Side chains at the interface of an antibody Fv and a bacterial toxin

The target was a toxin from unclassified Elusimicrobiota, possibly a single domain of it: MAASRKQVQNFLTNFKKAAQQELSVIPRKINLEFLTQHGLTPKERKEVILGLTVKDYFKGPEGDERAPGPQDIWFFGVEYQYLEIYIKLQLVEEKEESTGTAIKHAKCISFHQAQWPMRYPYEGE

The starting binder was an antibody Fv with a heavy and a light chain: VH: QVQLQESGAEVMKPGASVKISCKATGYSITSYEMEWMKQRPGGGLEYIGEIDPRSGSTYYNEKFKGKATFTADTSSNTAYMQLSSLTSEDSAVYYCARKEEFDMYWGQGTTLTVSS VL: DIELTQSPATLSVTPGDSVSLSCRASQSVYNQLHWYQQKSHEPPRLLIKYASTLESGIPSRFSGSGSGTDFTLSINSVETEDFGMYFCGQAKSFPLTFGGGTKLEIK

Folding the sequences together gives this model.
Amino acid sequence: MAASRKQVQNFLTNFKKAAQQELSVIPRKINLEFLTQHGLTPKERKEVILGLTVKDYFKGPEGDERAPGPQDIWFFGVEYQYLEIYIKLQLVEEKEESTGTAIKHAKCISFHQAQWPMRYPYEGE
Amino acid sequence: QVQLQESGAEVMKPGASVKISCKATGYSITSYEMEWMKQRPGGGLEYIGEIDPRSGSTYYNEKFKGKATFTADTSSNTAYMQLSSLTSEDSAVYYCARKEEFDMYWGQGTTLTVSS
Amino acid sequence: DIELTQSPATLSVTPGDSVSLSCRASQSVYNQLHWYQQKSHEPPRLLIKYASTLESGIPSRFSGSGSGTDFTLSINSVETEDFGMYFCGQAKSFPLTFGGGTKLEIK
């Protein structure tokens, strides 16, 4: 089953809270080339990611063999300057050794042009 | 390692229905959308539609609404397409394909011949 | 639906010739136009993605150009392995659509 609207919103809320402090983007060649090819800055990329809403949800959480670490990957798409952008996000939990307190890290695994159009379960609301 | 095995060739009479299977091995079908394509002899590809096996959500090209019906059985890791009310226009090779981030992984194709 | 029109329907050439295949879209697909090769009894093989990006493992004699509505696949110095069908396909919007194909055949 696809994630519910509430589950997507909960993920986005938690992800954005962590991402405002620090957003880590995996330095894959395709991610880097996308910014260069379209004149997009890391700041603009972060703004796009922080602007995601439930309407932009495509699928997940699920695994992806290309993703590092835990396999709870959330998939989004957004139109930006006539491009449909494929976005994979992950919220990774690590424990701080001194306190045992869980720290959440916002990771962006993919941010590049989609090859295929995506279907958005919550588009139109 | 990844393989999409479609059911074998079919010869059908007009008015019948047929169900083409696409069995995945090497991965779980819940991880990718499954695409369905039609190709008549000497012709181009026609997109029939897709199914998300995890959610059961489907999209049908308007041209194939009422003709094609997609289902998926996650316990057998198999996607299905049923074609109803067959005519000679349905004679074609039918492909299933796993939609990947940058490419598609295709089944071998199923040849359907509809003749009286 | 976005309609793709390929021309010519058939190209008869001798190995070593250079050729260009045309694909025209009924409305803009920006760069969401991909080129495929198909041999007899095989599924399509991706050659060019995003109008001009060569897929990994595809010989450099293949190239693509264009954007919006007019696209070209070029093969510089055709080799015997290149004979077959060539399709353009758009992935801008649902439904995905494909051109009718250009058959590249030996003269």
């Amino acid at each position: 089953m696809a994630a519910s609207r509430k589950q997507v919103q909960n993920f986005l809320t938690n992800f954005k809270k962590a991402a405002q402090q620090e957003l880590s983007v995996i330095p894959r060649k395709i991610n880097l080339e996308f910014l260069t090819q379209h004149g997009l800055t890391p700041k603009e990329r972060k703004e796009v990611i922080l602007g995601l809403t439930v309407k932009d949800y495509f699928k997940g959480p699920e695994g992806d063999e290309r993703a590092p670490g835990p396999q709870d990957i959330w998939f989004f798409g957004v139109e930006y300057q006539y491009l449909e952008i494929y976005i994979k996000l992950q919220l990774v939990e690590e424990k701080e050794e001194s306190t045992g307190t869980a720290i959440k890290h916002a990771k962006c695994i993919s941010f590049h042009q989609a090859q295929w159009p995506m279907r958005y379960p919550y588009e139109g609301e | 390692q990844v393989q999409l095995q479609e059911s074998g060739a079919e010869v059908m009479k007009p008015g019948a229905s047929v169900k083409i299977s696409c069995k995945a091995t090497g991965y779980s079908i819940t991880s990718y959308e499954m695409e369905w394509m039609k190709q008549r002899p000497g012709g181009g590809l026609e997109y029939i539609g897709e199914i998300d096996p995890r959610s059961g959500s489907t999209y049908y090209n308007e041209k194939f609404k009422g003709k094609a019906t997609f289902t998926a059985d996650t316990s057998s890791n198999t996607a299905y397409m049923q074609l109803s009310s067959l005519t000679s226009e349905d004679s074609a090779v039918y492909y299933c394909a796993r939609k990947e981030e940058f490419d598609m992984y295709w089944g071998q194709g199923t040849t359907l011949t509809v003749s009286s | 639906d976005i309609e793709l029109t390929q021309s010519p329907a058939t190209l008869s050439v001798t190995p070593g010739d250079s050729v260009s295949l045309s694909c025209r879209a009924s409305q803009s697909v920006y760069n969401q136009l991909h080129w495929y090769q198909q041999k007899s009894h095989e599924p399509p093989r991706l050659l060019i993605k995003y109008a001009s990006t060569l897929e990994s493992g595809i010989p450099s004699r293949f190239s693509g150009s264009g954007s919006g509505t007019d696209f070209t696949l070029s093969i510089n110095s055709v080799e015997t392995e290149d004979f077959g069908m060539y399709f353009c396909g758009q992935a801008k919007s649902f439904p995905l659509t494909f051109g009718g194909g250009t058959k590249l055949e030996i003269k």

The site combined loops around Lys59, Glu62 and Ala114 to Arg119 with strand residues such as Lys88 and His112, and Ile30 in a helix. Numbering runs sequentially along each chain, without an antibody numbering scheme. Binder residues are always marked heavy or light, and unmarked residues belong to the target. All structures and binding effects described here were inferred by computation, and none was observed in an experiment.

The first mutant, heavy E33S/K99G, was expected to be a weaker binder than the start. Heavy Glu33 in CDR-H1 had lain against Phe58 and formed a salt bridge with Lys59, while heavy Lys99 in CDR-H3 had rested on Trp116. Serine and glycine hardly reached the target. Heavy Glu100 took over the contacts with Phe58 and Lys59 but lost its backbone hydrogen bond to Trp116. Removing two long side chains probably cost more than this rearrangement recovered, and the starting design was kept.

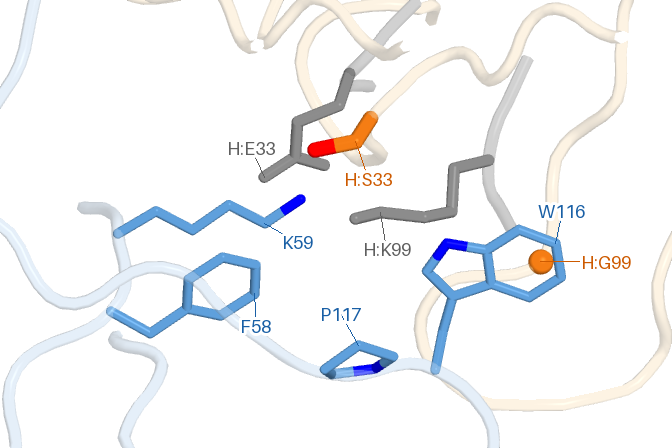
Heavy E33S/K99G near Phe58, Lys59 and Trp116, with old side chains in gray, new ones in orange and target residues in blue. The close-ups each come from a single predicted structure, whose polar contacts are dashed; a bond that most other predictions lack is treated as absent in the text.

Heavy D52N, in CDR-H2, improved predicted binding. The aspartate had only grazed Arg119, whereas the asparagine formed a hydrogen bond to Glu62. An amide is about the size of a carboxylate but is neutral and can donate hydrogen bonds, which plausibly suited an acidic neighbor. The backbone of heavy Thr58 also gained a bond to Arg119. This became the best design so far.

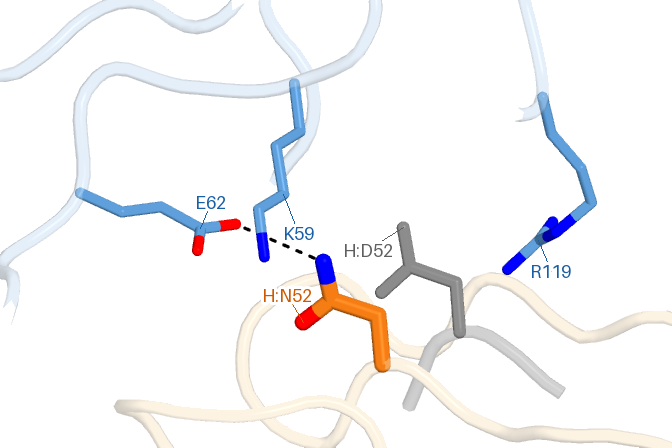
Heavy D52N with Lys59, Glu62 and Arg119.

Heavy E100D was expected to enhance affinity further and was carried forward. The glutamate in CDR-H3 had held Trp116 through a backbone hydrogen bond. Aspartate, one carbon shorter, kept that bond and added a salt bridge to Arg66, while light His34 gained contacts with Gln115 and Trp116. The shorter side chain may have placed its charge better in this version of the loop.

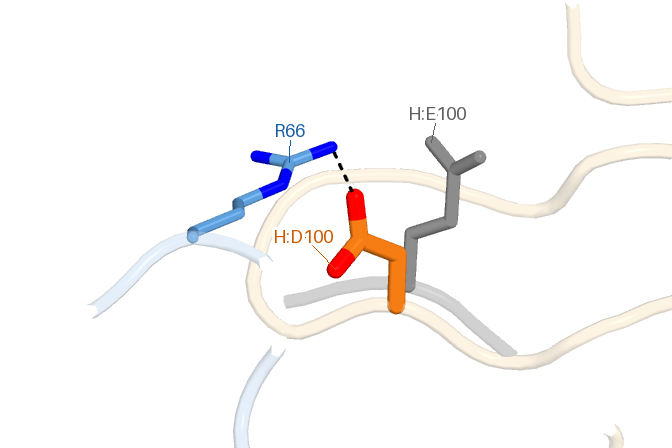
Heavy E100D beside Arg66.

Light L96P, in CDR-L3, was predicted to impair binding and was dropped. The leucine had touched Pro117, and the proline touched both Pro117 and Trp116, so there was no obvious local loss. Elsewhere, heavy Glu33 moved close to the like-charged Glu62, and CDR-H2 lost packing against Ala2, Glu62 and Arg119. Proline restricts the backbone and may have shifted how the Fv sat.

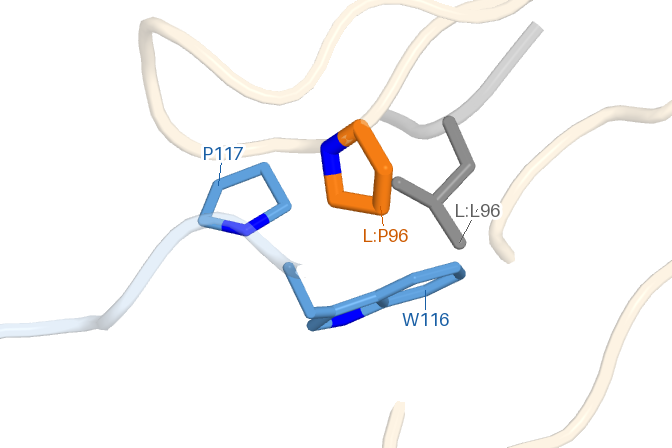
Light L96P with Trp116 and Pro117.

Combining heavy Y27P/F102Y with light Y50I gave what was expected to be a stronger binder. Heavy position 27 in CDR-H1 lay against Glu65 before and after. Heavy Phe102 in CDR-H3 had touched Arg28, Ile30 and Arg66 and made a backbone bond to Gln115, but tyrosine retained only Ile30. In CDR-L2, light Ile50 still leaned on Gln113 and Gln115, without the tyrosine's bonds to their backbone or its contact with Ala114. These thinner contacts did not explain the gain, and no single edit could be credited. All three entered the best design so far.

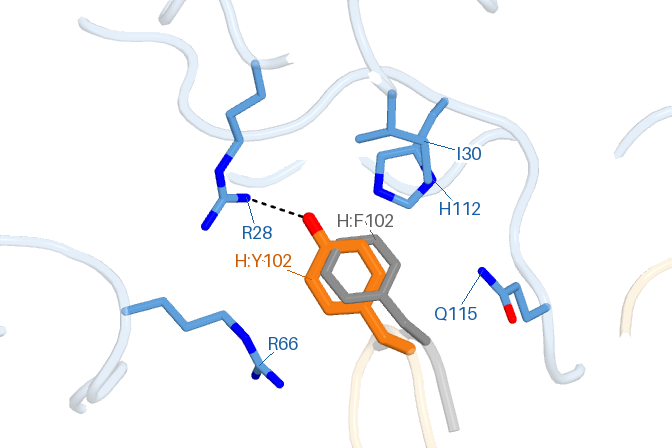
Heavy F102Y with Arg28, Ile30, Arg66, His112 and Gln115.

Light L96P was tried on this new background, and predicted binding was reduced. Here the leucine had covered Trp116 and Pro117, while proline only brushed Pro117, and heavy Glu101 came near the like-charged Glu65. On both backgrounds the proline was accompanied by acidic groups drawing together, consistent with a disturbed fit. Leucine stayed.

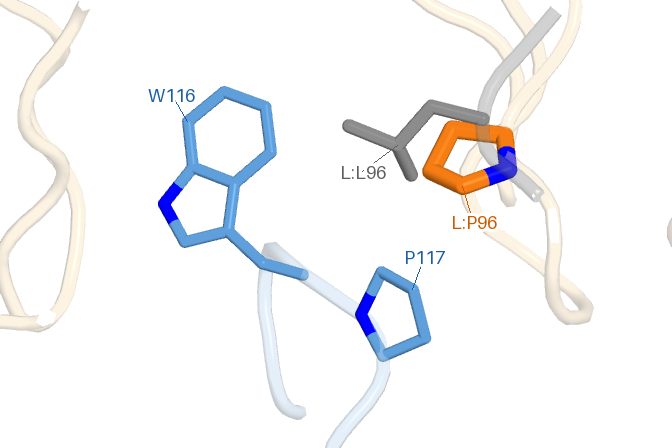
Light L96P beside Trp116 and Pro117.

With heavy D100E/Y102L, predicted binding was improved. Restoring glutamate gave up the Arg66 salt bridge but kept the backbone bond to Trp116. Heavy Leu102 sat against Ile30, as the tyrosine had, and recovered the backbone bond to Gln115. Heavy Ser31 also gained hydrogen bonds to Lys59 and Glu62 and contact with Phe75. A smaller hydrophobic side chain may have let the loop settle, although the two edits were not separated. Both were adopted, so the earlier aspartate was not essential.

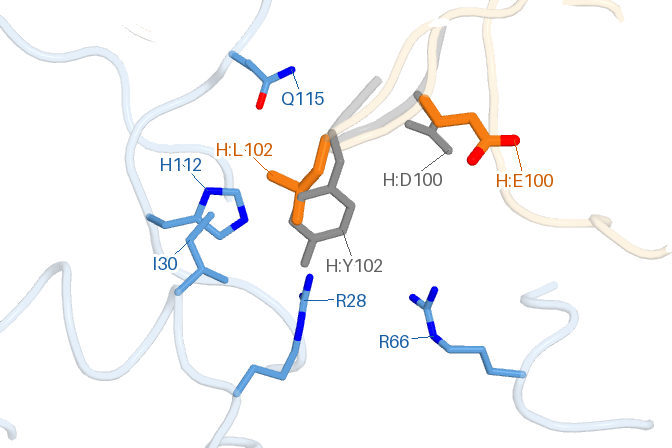
Heavy D100E/Y102L with Arg28, Ile30, Arg66, His112 and Gln115.

Light Y30Q, in CDR-L1, left predicted binding essentially unchanged. The tyrosine had rested on Leu83, whereas glutamine lay against Tyr82 and bonded to its backbone. One contact seemingly substituted for another, and the tyrosine was kept.

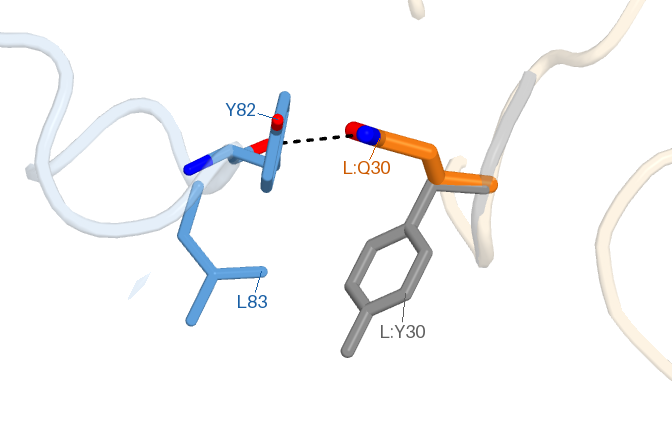
Light Y30Q with Tyr82 and Leu83.

Heavy Y32L/E101R together with light F94E was expected to hurt binding severely. Heavy Tyr32 had only skimmed Lys59, but light Phe94 had covered Pro117, Met118 and Arg119. Heavy Glu101 had formed salt bridges with Arg28 and Lys88, hydrogen bonds with Ser110 and His112, and packing with Tyr86 and His112. The mutant could not be placed reliably on the target, so its contacts were unknown. Arginine facing basic residues and a charge replacing a hydrophobic ring were both plausible causes. None of the edits was retained.

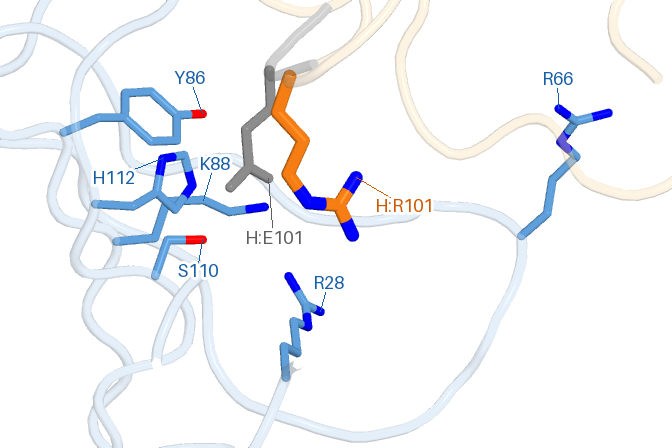
Heavy E101R with Arg28, Arg66, Tyr86, Lys88, Ser110 and His112.

Light F94L, in CDR-L3, was expected neither to help nor to hurt appreciably. Leucine preserved the contacts with Pro117 and Arg119 and lost the one with Met118. A hydrophobic side chain therefore seemed sufficient without an aromatic ring, though phenylalanine remained in the best design so far.

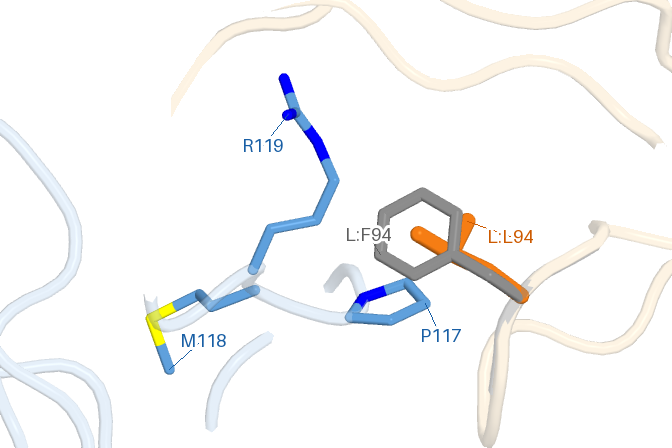
Light F94L against Pro117, Met118 and Arg119.

For heavy I29Y with light S93Y, predicted binding was about the same. Heavy Ile29 in CDR-H1 had made no consistent contact, while the tyrosine reached Arg66, Ala67 and Pro68. Light Ser93 had grazed Pro117, and its replacement found no stable partner. Touching more of the target brought no net benefit, and the pair was set aside.

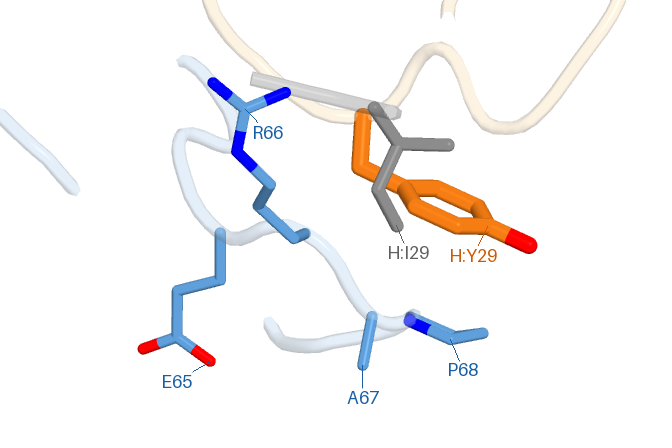
Heavy I29Y with Glu65, Arg66, Ala67 and Pro68.

Heavy E33M/K99D/L102I was predicted to impair binding greatly and was discarded. Methionine touched Phe58 but could not replace the salt bridge to Lys59. Heavy Asp99 stayed against Trp116 and added a hydrogen bond to it, despite reversing the charge. Heavy Ile102, branched closer to the backbone than leucine, nearly lost Ile30 and Gln115, and heavy Ser31 let go of Lys59, Glu62 and Phe75. Any of the three edits could have contributed. As in the first mutant, changing heavy Glu33 and heavy Lys99 together accompanied a predicted loss.

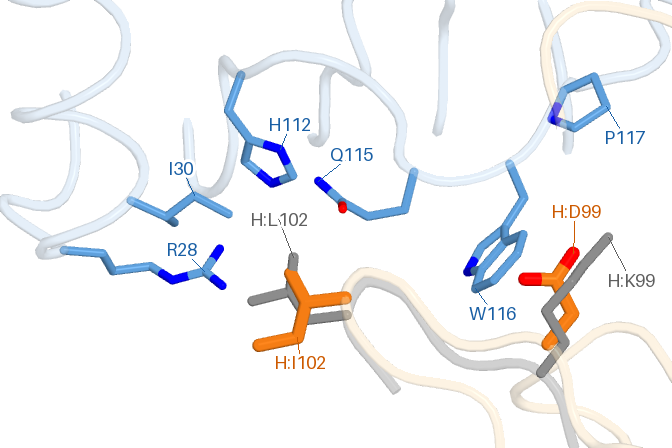
Heavy K99D/L102I with Ile30, His112, Gln115 and Trp116.

Heavy S55D, in CDR-H2, made little difference to predicted binding and was not kept. Aspartate lay against Met1 and Ala2 just as serine had, without finding a charged partner. Heavy Asn52 lost its bond to Glu62, suggesting that this bond alone did not account for the earlier benefit of asparagine.

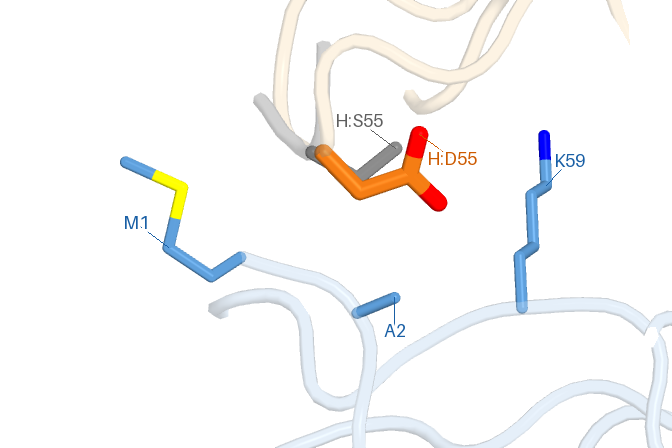
Heavy S55D with Met1, Ala2 and Lys59.

Heavy D103T with light Y30A was expected to leave affinity much as it was. Heavy position 103 in CDR-H3 was at the fringe of the interface with either side chain, just reaching Trp116. Alanine gave up the tyrosine's contact with Leu83 and made no lasting replacement, which suggested that this contact mattered little. Neither edit was carried forward.

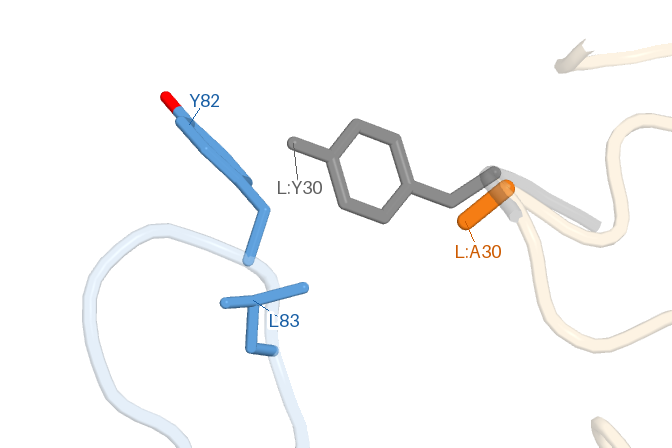
Light Y30A near Tyr82 and Leu83.

Predicted binding was also unchanged by light Y30H. The smaller, more polar ring rested on Tyr82 instead of Leu83, much as glutamine had. The best design so far kept its tyrosine.

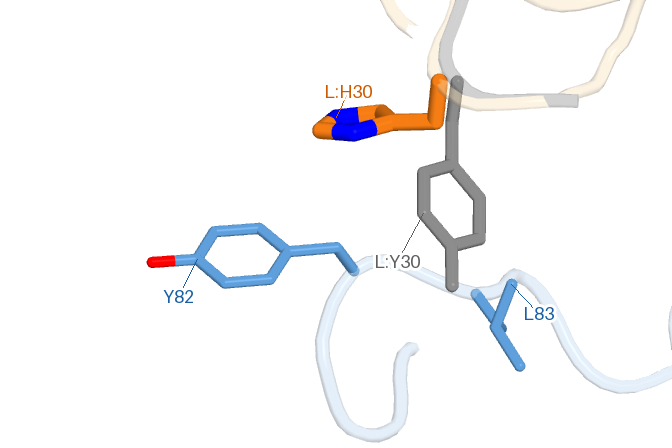
Light Y30H with Tyr82 and Leu83.

Light N31T, in CDR-L1, had no clear effect on expected affinity and was not adopted. The threonine hydroxyl maintained the hydrogen bond that asparagine had made to Gln113, so either small polar group appeared adequate. Heavy Arg54 lost its salt bridge to Glu65, as it had in several other mutants with no predicted penalty.

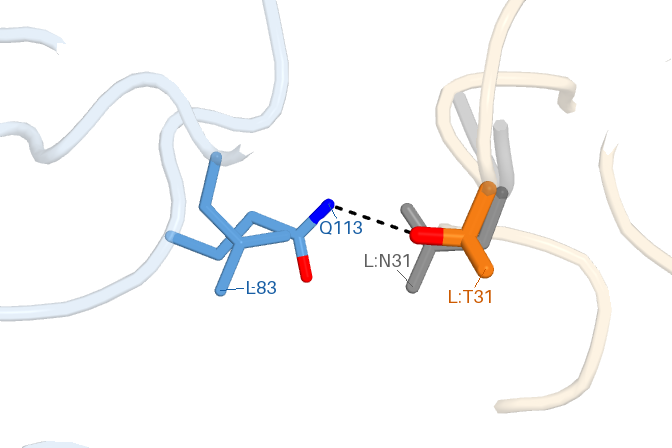
Light N31T with Leu83 and Gln113.

Light Y30F was expected to bind about as well as the best design so far, and did not replace it. Without the hydroxyl, the ring left Leu83 and only glanced off Tyr82. Together with glutamine, alanine and histidine, this pointed to a tolerant position at the edge of the site.

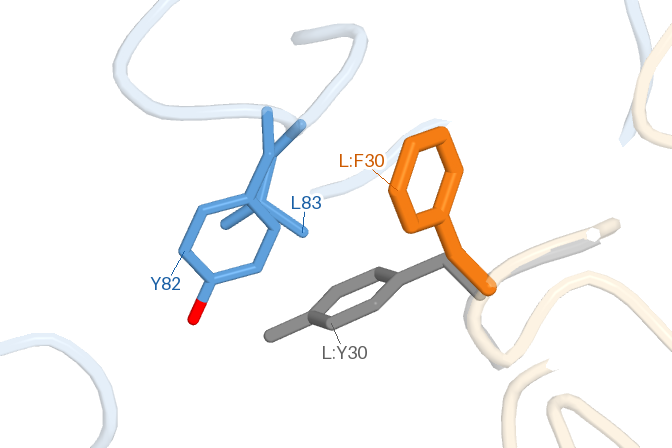
Light Y30F near Tyr82 and Leu83.

The best design overall carried heavy Y27P/D52N/F102L and light Y50I, with heavy position 100 back at glutamate. Its interface was modelled with confidence, and it was expected to be a far stronger binder than the start.

The final sequences were: VH: QVQLQESGAEVMKPGASVKISCKATGPSITSYEMEWMKQRPGGGLEYIGEINPRSGSTYYNEKFKGKATFTADTSSNTAYMQLSSLTSEDSAVYYCARKEELDMYWGQGTTLTVSS VL: DIELTQSPATLSVTPGDSVSLSCRASQSVYNQLHWYQQKSHEPPRLLIKIASTLESGIPSRFSGSGSGTDFTLSINSVETEDFGMYFCGQAKSFPLTFGGGTKLEIK

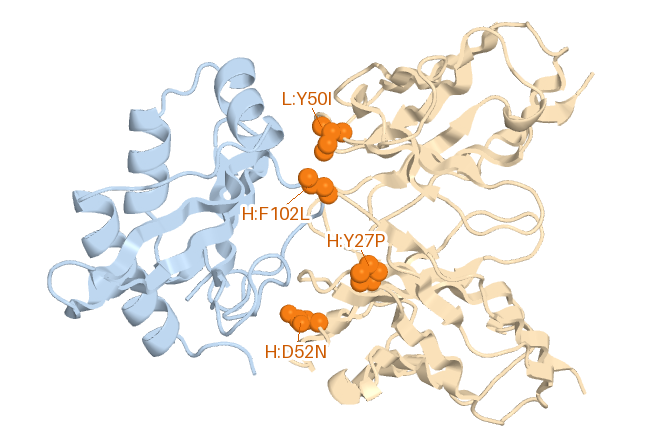
The whole final complex, with the target in pale blue, the binder in pale orange and side chains that differ from the start as orange spheres.

The predictions favored a binder that enclosed the stretch from Gln113 to Arg119. Heavy Lys99, heavy Met104, light His34 and light Ala91 surrounded Trp116, while heavy positions 100 and 102 bonded through their backbones to Trp116 and Gln115. Pro117 was best served by a hydrophobic side chain at light 94, either phenylalanine or leucine, and by leucine at light 96. Small polar groups at light 31 suited Gln113, and leucine at heavy 102, facing Ile30, was part of the best combination.

Around this core, the predictions favored matched charges: heavy Glu101 with Arg28 and Lys88, heavy Glu33 with Lys59, heavy Glu50 with Arg119, and neutral asparagine over aspartate at heavy 52 near Glu62. They argued against proline at light 96 and, on the evidence of combined edits only, against replacing heavy Glu33 and heavy Lys99 or introducing arginine at heavy 101 and glutamate at light 94. Light 30 and heavy 55 accepted the replacements tried but offered no predicted gain.